The starting design was an antibody Fv set against the sulfur carrier protein ThiS from Frankiaceae, chiefly through the second and third binding loops of its heavy chain. All structures and outcomes here were computed, and none was tested experimentally.

Target: MVDRPPPASAPVPTPSRGSGPAQVVVNGAVRAVADGQPLPDLLVELGLRPGSVVVERNGVALIPSELSGVRLADGDILEIVRAVAGG

Starting design: VH: EVQLVQSGAEVKKPGDSLKISCKGSGYTFTSYGIGWVRQKPGKGLEWMGIIYPVVSRARYSPSSLGQVSISVDKSISTAYLQWSSLKASDTAMYYCARLDVSGTEVFIFRYYAYWGQGTLVTVSS VL: QSVLTQPPSVSAAPGQKVTISCSGSNSNIGEEGVSWYQQLPETAPKLLIYENNKRPSGIPDRFSGSKSGTSATLGITGLQTGDEADYYCGTYDFSLSAYVFGTGTKVTVL

Predicted complex (target, then binder):
């Protein structure tokens, strides 16, 4: 196989798993994810521990026990903030 | 060069409908949110909401929810702010602005680096 | 009604220093980065400071920002007549799920 020199810009990101790239917004920034990607997996990719953050999904704050069951869908808007115990 | 160019000034009467526009150029339009900011005569800046063109979904401030509609046409890189029935209290300067995000995975900084020139909307009887 | 409170005005002679405070809460300045915007008369706002204390290209170093706890401060040294403007702090508020601007401060050069 002969190597070709493609100087062009990077192609559309490939999702880590799933059937195709889903687009979400994380704290105002666009990010590609796998369709149905577990929310905890995204948190790990972001360098976050699930117990250290509060997540709002599409305007609804998630209870900590709900995080492990959330699967990301195309069009999700996430707001993630640190949970600072006792202020 | 990143530019946001807004539609021209409007003089309207109470009850009129109106749709004003904000066209982005010089960047990948779908990579950034477009916020709308209101400034009533003699008053400060008031954030109204934002649209994320990549997902064509808007979020609104509590005071703007149900009062206006924010939309986008990705094919022409244009965001819109729309009223179905204007009130005199809607008289204001309306700015669009591009949301920029920086920082690390946990500490996201968001700010409006690029602004449109503004659209003056005057609603009077 | 803004959740970010600023003094309505500050003034000083040319060459002097002014500071502008922005008082917020744990749901905004305490957890989020602060930006400052300058609005010259009859113009659109312009980003002046981002990430609490960084200047975009073209902003002179006599403009500075800082953040401590739930408050932020904009400093302007070497005050010039061209600095007469309204200044706004801004940040995201996660309790409101909204961006918010401060109440605004008019800077007057005497």
């Amino acid at each position: 196989m002969v190597d070709r020199p493609p100087p062009a810009s990077a192609p559309v990101p490939t999702p880590s798993r799933g059937s195709g790239p889903a687009q979400v917004v994380v704290n105002g920034a666009v990010r590609a994810v796998a369709d149905g990607q577990p929310l905890p997996d995204l948190l790990v990719e972001l360098g976050l521990r699930p117990g250290s953050v509060v997540v709002e999904r599409n305007g609804v704050a998630l209870i900590p026990s709900e995080l492990s069951g959330v699967r990301l869908a195309d069009g999700d808007i996430l707001e993630i903030v640190r949970a600072v115990a006792g202020g | 060069e990143v530019q946001l160019v807004q539609s021209g000034a409007e003089v309207k009467k109470p009850g009129d409908s109106l749709k004003i526009s904000c066209k982005g150029s010089g960047y990948t339009f779908t990579s950034y949110g477009i916020g709308w900011v209101r400034q009533k005569p003699g008053k400060g800046l008031e954030w109204m909401g934002i649209i994320y063109p990549v997902v064509s979904r808007a979020r609104y401030s509590p005071s703007s929810l149900g009062q206006v509609s924010i939309s986008v046409d990705k094919s022409i890189s244009t965001a819109y702010l729309q009223w179905s029935s204007l009130k005199a209290s809607d008289t204001a300067m309306y700015y669009c602005a591009r949301l920029d995000v920086s920082g690390t995975e946990v500490f996201i900084f968001r700010y409006y680096a690029y602004w449109g020139q503004g659209t003056l909307v005057t609603v009077s009887s | 009604q803004s959740v970010l409170t600023q003094p309505p005005s500050v003034s000083a002679a040319p060459g002097q220093k002014v500071t502008i405070s922005c008082s917020g809460s744990n749901s905004n300045i305490g957890e989020e980065g602060v930006s400052w915007y300058q609005q010259l008369p009859e113009t659109a706002p312009k980003l002046l400071i981002y990430e609490n204390n960084k200047r975009p290209s073209g902003i002179p170093d006599r403009f500075s920002g800082s953040k401590s706890g739930t408050s932020a401060t904009l400093g302007i040294t070497g005050l010039q007549t061209g600095d007469e403007a309204d200044y706004y702090c801004g940040t995201y508020d996660f309790s409101l799920s909204a961006y918010v601007f401060g109440t605004g401060t008019k800077v007057t050069v005497l």

Residues are numbered sequentially along each chain, and those marked heavy or light belong to the antibody. Heavy Tyr52 lay across target Val25, Gly28 and Ile77, while the third heavy loop reached target Leu46, Leu48 and Arg82. Heavy Arg110 formed a salt bridge with target Glu79, and the third light loop met target Glu56, Glu79 and Val81. Each new design was compared with its parent, the best design up to that point.

Phenylalanine in place of heavy Arg59, with lysine in place of light Ser97, reduced predicted binding. The ring touched target Ile77 as the arginine had, and the lysine turned a hydrogen bond with target Glu56 into a salt bridge. However, the antibody shifted and heavy Val55 lost target Gln23. Neither mutation could be blamed individually, and both were dropped.

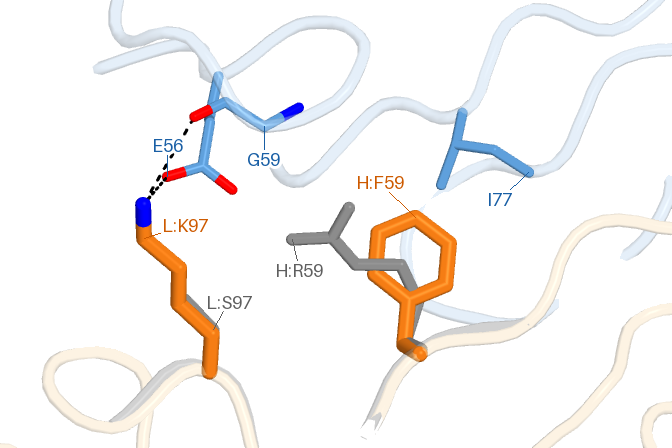
Heavy Arg59 to Phe and light Ser97 to Lys near target Glu56 and Ile77, with old side chains gray, new ones orange and target residues blue. These views use one predicted model apiece and draw its polar contacts as dashes; the text goes by what most predictions agree on, which may be fewer bonds.

With asparagine in place of heavy Leu99 and valine in place of heavy Ile108, the modelled association seemed to hold. The asparagine gave up the leucine's contact with target Gly28, while the valine stayed against target Asn27. In the altered pose, heavy Tyr32 bonded to the backbone of target Val12 and heavy Val55 reached target Val25 and Ile77, perhaps offsetting the loss. The parent was kept.

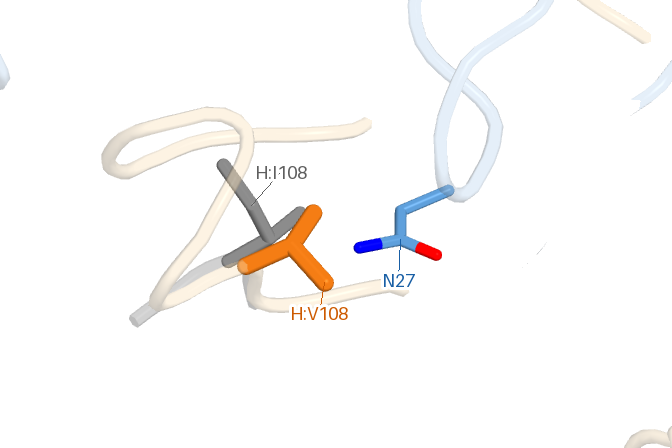
Heavy Ile108 to Val beside target Asn27.

Phenylalanine in place of heavy Leu99, with isoleucine in place of heavy Val101, probably impaired binding severely, according to the prediction. Both original residues had rested against target Gly28, and the valine also against target Ala29. Larger side chains may have crowded this close approach to the target backbone, though the design could not be placed reliably enough to tell.

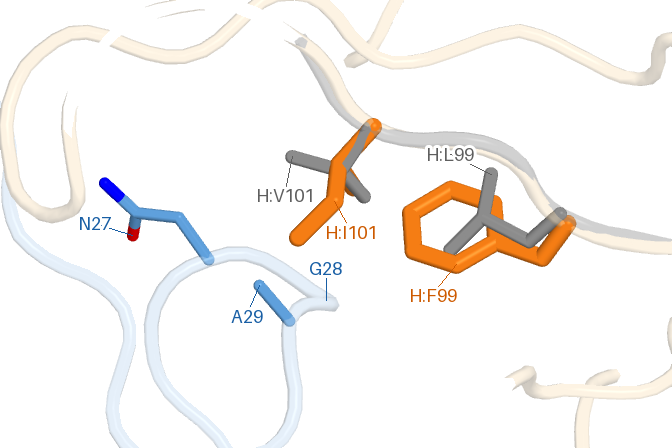
Heavy Leu99 to Phe and Val101 to Ile beside target Asn27, Gly28 and Ala29.

The design with isoleucine in place of heavy Val106 was predicted to bind about as tightly as the parent. It kept target Leu48, lost target Arg82 and, with a change of pose, made a backbone hydrogen bond to target Asn27. The exchange appeared even, and the valine stayed.

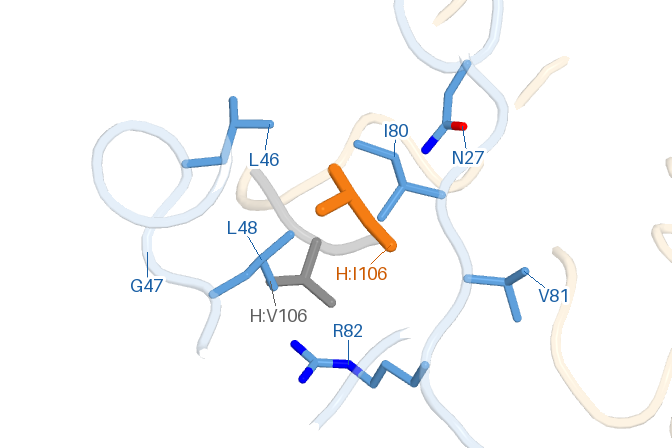
Heavy Val106 to Ile among target Asn27, Leu48 and Arg82.

Leucine in place of heavy Val54, with methionine in place of heavy Val106, sharply reduced predicted binding. The first valine had lain against target Gln23 and Val30, the second against target Leu48 and Arg82. No dependable arrangement emerged, and either longer side chain might have fitted poorly.

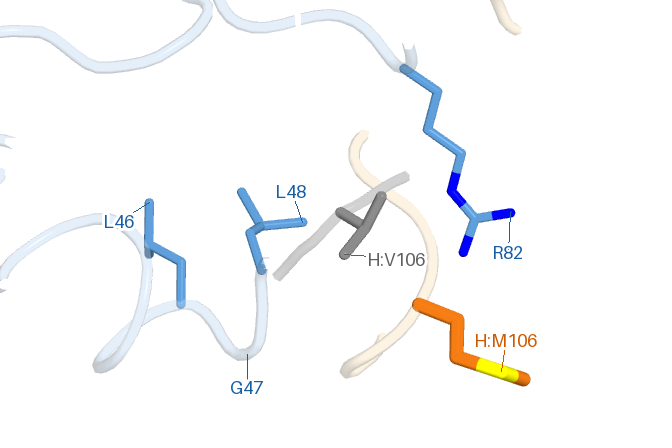
Heavy Val106 to Met near target Leu46, Leu48 and Arg82.

With serine in place of heavy Ile108, the computed association seemed to improve. The isoleucine had pressed against target Asn27, which the serine only grazed. As the antibody resettled, heavy Gly103 made a backbone hydrogen bond to target Arg17, heavy Glu105 met the same arginine, and heavy Val106 reached target Leu46. A small polar residue beside the asparagine plausibly let the rest of the loop seat better. This design became the parent.

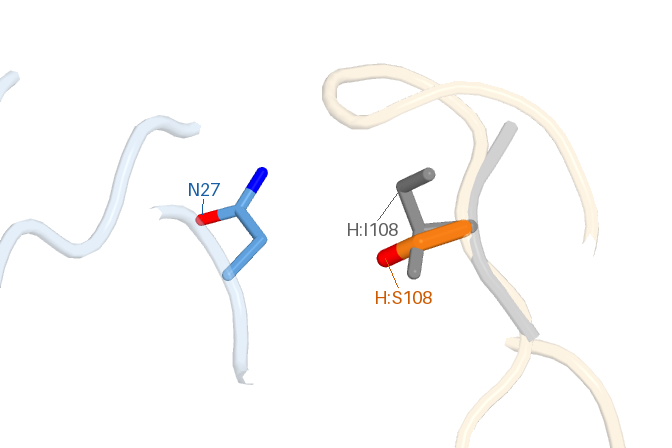
Heavy Ile108 to Ser beside target Asn27.

Valine in place of heavy Tyr52 was predicted to impair binding greatly. Of the surface the ring had covered, the valine kept target Val25 but lost Gly28 and Ile77. Heavy Val55 also met target Val25 in the new pose, but apparently could not replace a broad, flat ring lying over an exposed glycine.

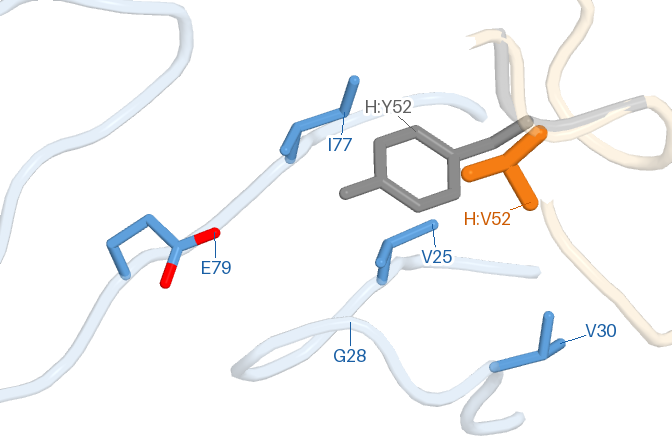
Heavy Tyr52 to Val facing target Val25, Gly28 and Ile77.

The design with leucine in place of heavy Arg57 and valine in place of light Phe94 bound less tightly than the parent in the model. The new residues still touched target Ile77 and Val81, respectively, but leucine could not make the arginine's hydrogen bond to the backbone of target Gly75. That loss may have mattered, as may the smaller surface of the valine.

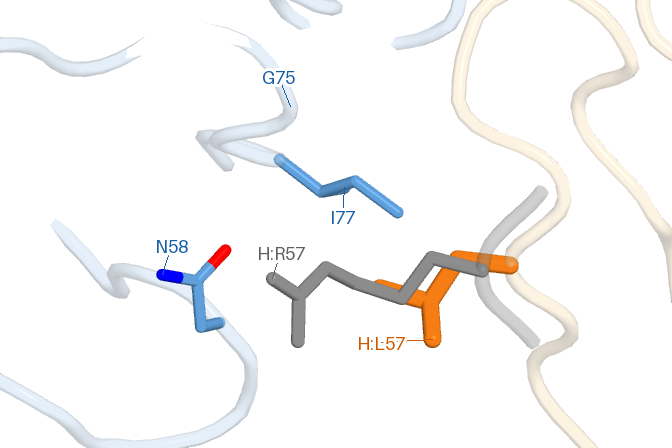
Heavy Arg57 to Leu near target Asn58, Gly75 and Ile77.

Threonine in place of heavy Tyr52 reduced predicted binding drastically, leaving no trustworthy pose. Threonine has much the shape of valine, so it too was probably too short to span target Val25, Gly28 and Ile77.

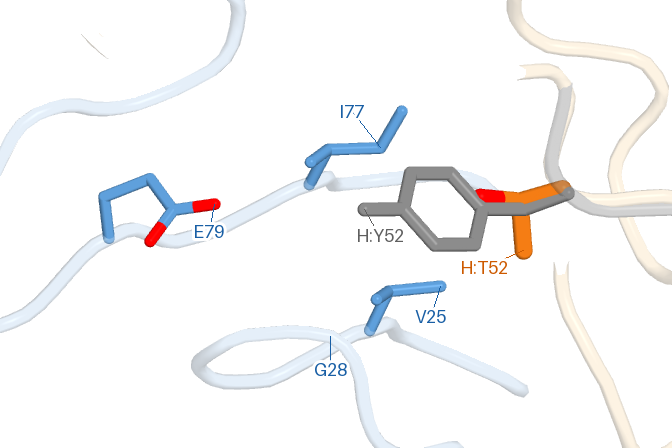
Heavy Tyr52 to Thr facing target Val25, Gly28 and Ile77.

With alanine in place of heavy Tyr114, the predicted association seemed unchanged. The tyrosine had only brushed target Ser9 and Pro11, and the alanine made no lasting contact. The antibody moved, bringing heavy Val55 to target Ile77. This peripheral ring seemed to contribute little, but the parent stood.

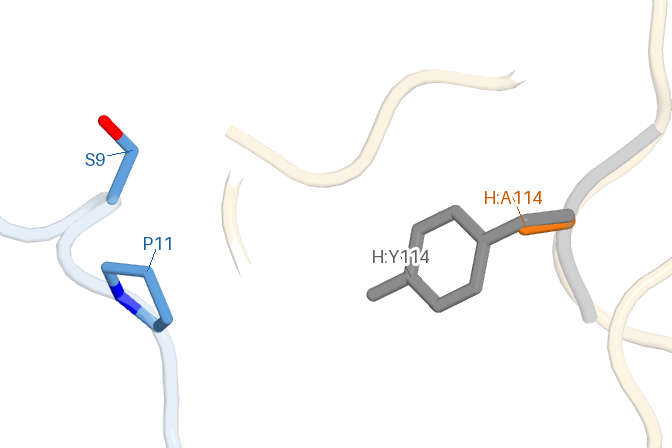
Heavy Tyr114 to Ala near target Ser9 and Pro11.

Lysine in place of both heavy Tyr52 and heavy Arg57 was predicted to impair binding severely, and the position of the antibody became uncertain. The design put a flexible, charged chain at the nonpolar patch around target Val25 and removed the arginine that had bonded to target Gly75. Given the earlier results, losing the ring could have been enough, though the two mutations were not separated.

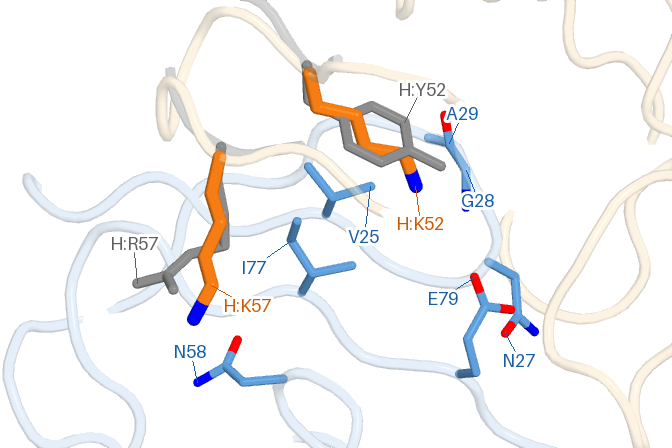
Heavy Tyr52 and Arg57, each changed to Lys, near target Val25, Gly28 and Ile77.

The design with leucine in place of both heavy Thr30 and heavy Arg57 was expected to bind less tightly than the parent. Heavy position 30 skimmed target Val30 before and after. Heavy Leu57 touched target Gly75 without bonding to it and left target Ile77. In the rearranged complex, heavy Phe107 gained target Leu48, Ile80 and Val81, but heavy Gly103 and Glu105 lost their hold on target Arg17. The recurring loss of the Gly75 hydrogen bond suggested that it was useful, although the leucine was never tried alone.

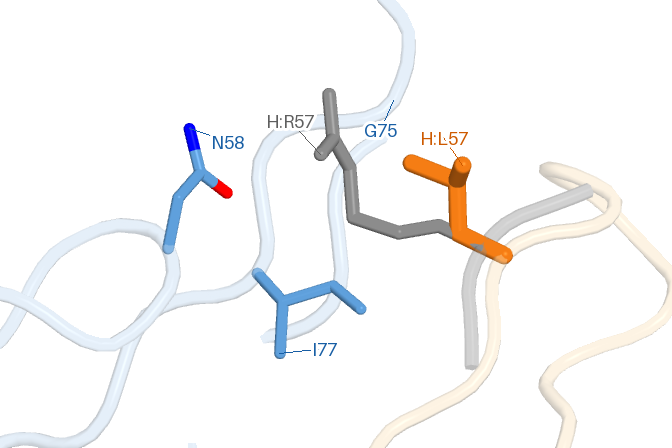
Heavy Arg57 to Leu beside target Asn58, Gly75 and Ile77.

Leucine in place of heavy Val101, with glutamine in place of heavy Arg110, greatly reduced computed binding. The leucine kept target Gly28 and Ala29, but the glutamine left target Asn27 and offered target Glu79 a neutral hydrogen bond instead of a salt bridge. The antibody shifted, gaining some contacts while losing others, including heavy Gly103's bond to target Arg17. The missing charge was a plausible cause, as was added bulk at heavy position 101.

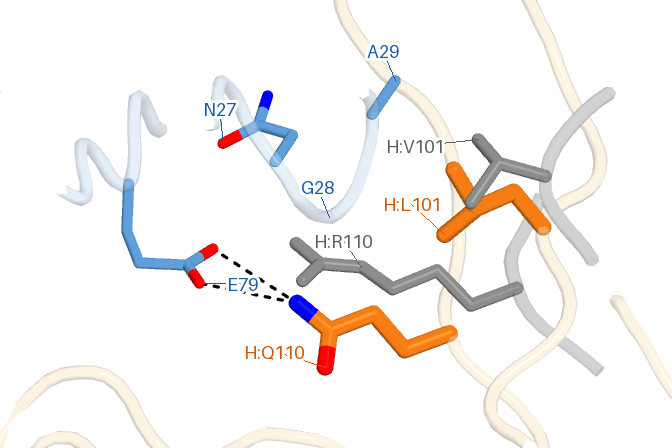
Heavy Val101 to Leu and Arg110 to Gln near target Asn27, Gly28, Ala29 and Glu79.

With threonine in place of heavy Gly26 and isoleucine in place of heavy Leu99, the modelled association seemed to deteriorate. Heavy position 26 made no steady contact in either form, and the isoleucine lost only a faint touch on target Gly28. These contacts explained little. The effect may have been indirect, since the pose changed and heavy Gly103 again lost its bond to target Arg17.

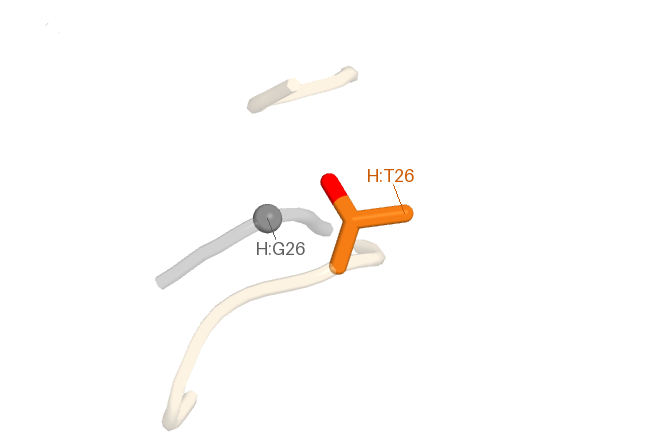
Heavy Gly26 to Thr, with no target residue near enough to be drawn.

Isoleucine in place of heavy Val106, with aspartate in place of heavy Phe107, probably improved binding, by the prediction. The isoleucine traded target Leu46 for Ile80 while keeping Leu48 and Arg82. Where the phenylalanine had merely leaned on target Arg82, the aspartate formed a salt bridge with it. The charge pairing was an attractive explanation, since the isoleucine alone had made little difference, but that comparison involved an earlier parent. Both mutations were carried forward.

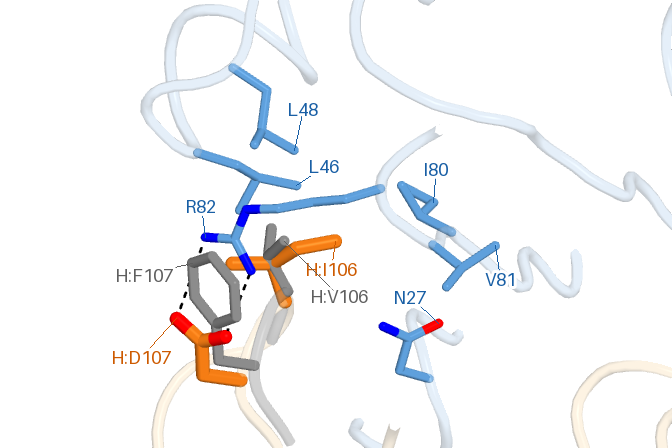
Heavy Val106 to Ile and Phe107 to Asp among target Leu48, Ile80 and Arg82.

The design with phenylalanine in place of light Tyr92 was predicted to bind about as tightly as the parent. The ring stayed against target Glu79, while the hydroxyl and its hydrogen bond disappeared. That bond seemed dispensable, perhaps because heavy Arg110 already paired with the glutamate. The tyrosine was retained.

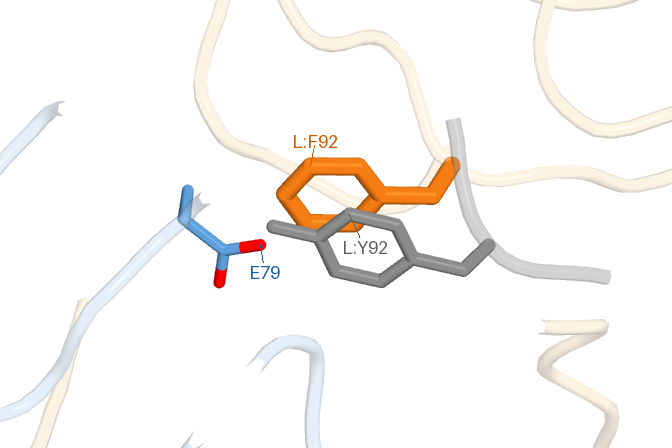
Light Tyr92 to Phe beside target Glu79.

The best design overall carried heavy Ile106, Asp107 and Ser108. It was predicted to bind far better than the starting design, with moderate confidence in its modelled interface.

Final design: VH: EVQLVQSGAEVKKPGDSLKISCKGSGYTFTSYGIGWVRQKPGKGLEWMGIIYPVVSRARYSPSSLGQVSISVDKSISTAYLQWSSLKASDTAMYYCARLDVSGTEIDSFRYYAYWGQGTLVTVSS VL: QSVLTQPPSVSAAPGQKVTISCSGSNSNIGEEGVSWYQQLPETAPKLLIYENNKRPSGIPDRFSGSKSGTSATLGITGLQTGDEADYYCGTYDFSLSAYVFGTGTKVTVL

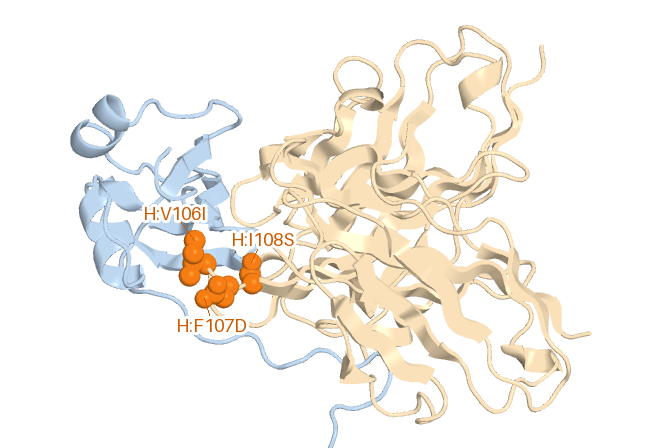
The whole final complex, with the target pale blue, the antibody pale orange and the side chains that differ from the start as orange spheres.

The predictions favored a broad aromatic ring at heavy position 52, covering target Val25, Gly28 and Ile77, and arginines at heavy 57 and 110, serving the target's Gly75 backbone and Glu79. In the third heavy loop they favored a branched nonpolar residue at 106 against target Leu48, an acid at 107 facing target Arg82, and a small polar residue at 108 beside target Asn27. That arrangement left heavy Gly103 and Glu105 engaged with target Arg17. The hydroxyl of light Tyr92 and the ring of heavy Tyr114 appeared optional. The clearest thing to avoid was a short side chain at heavy 52. On the less certain evidence of paired mutations, the predictions also disfavored removing the charge at heavy 57 or 110 and enlarging the valines at heavy 54 and 101.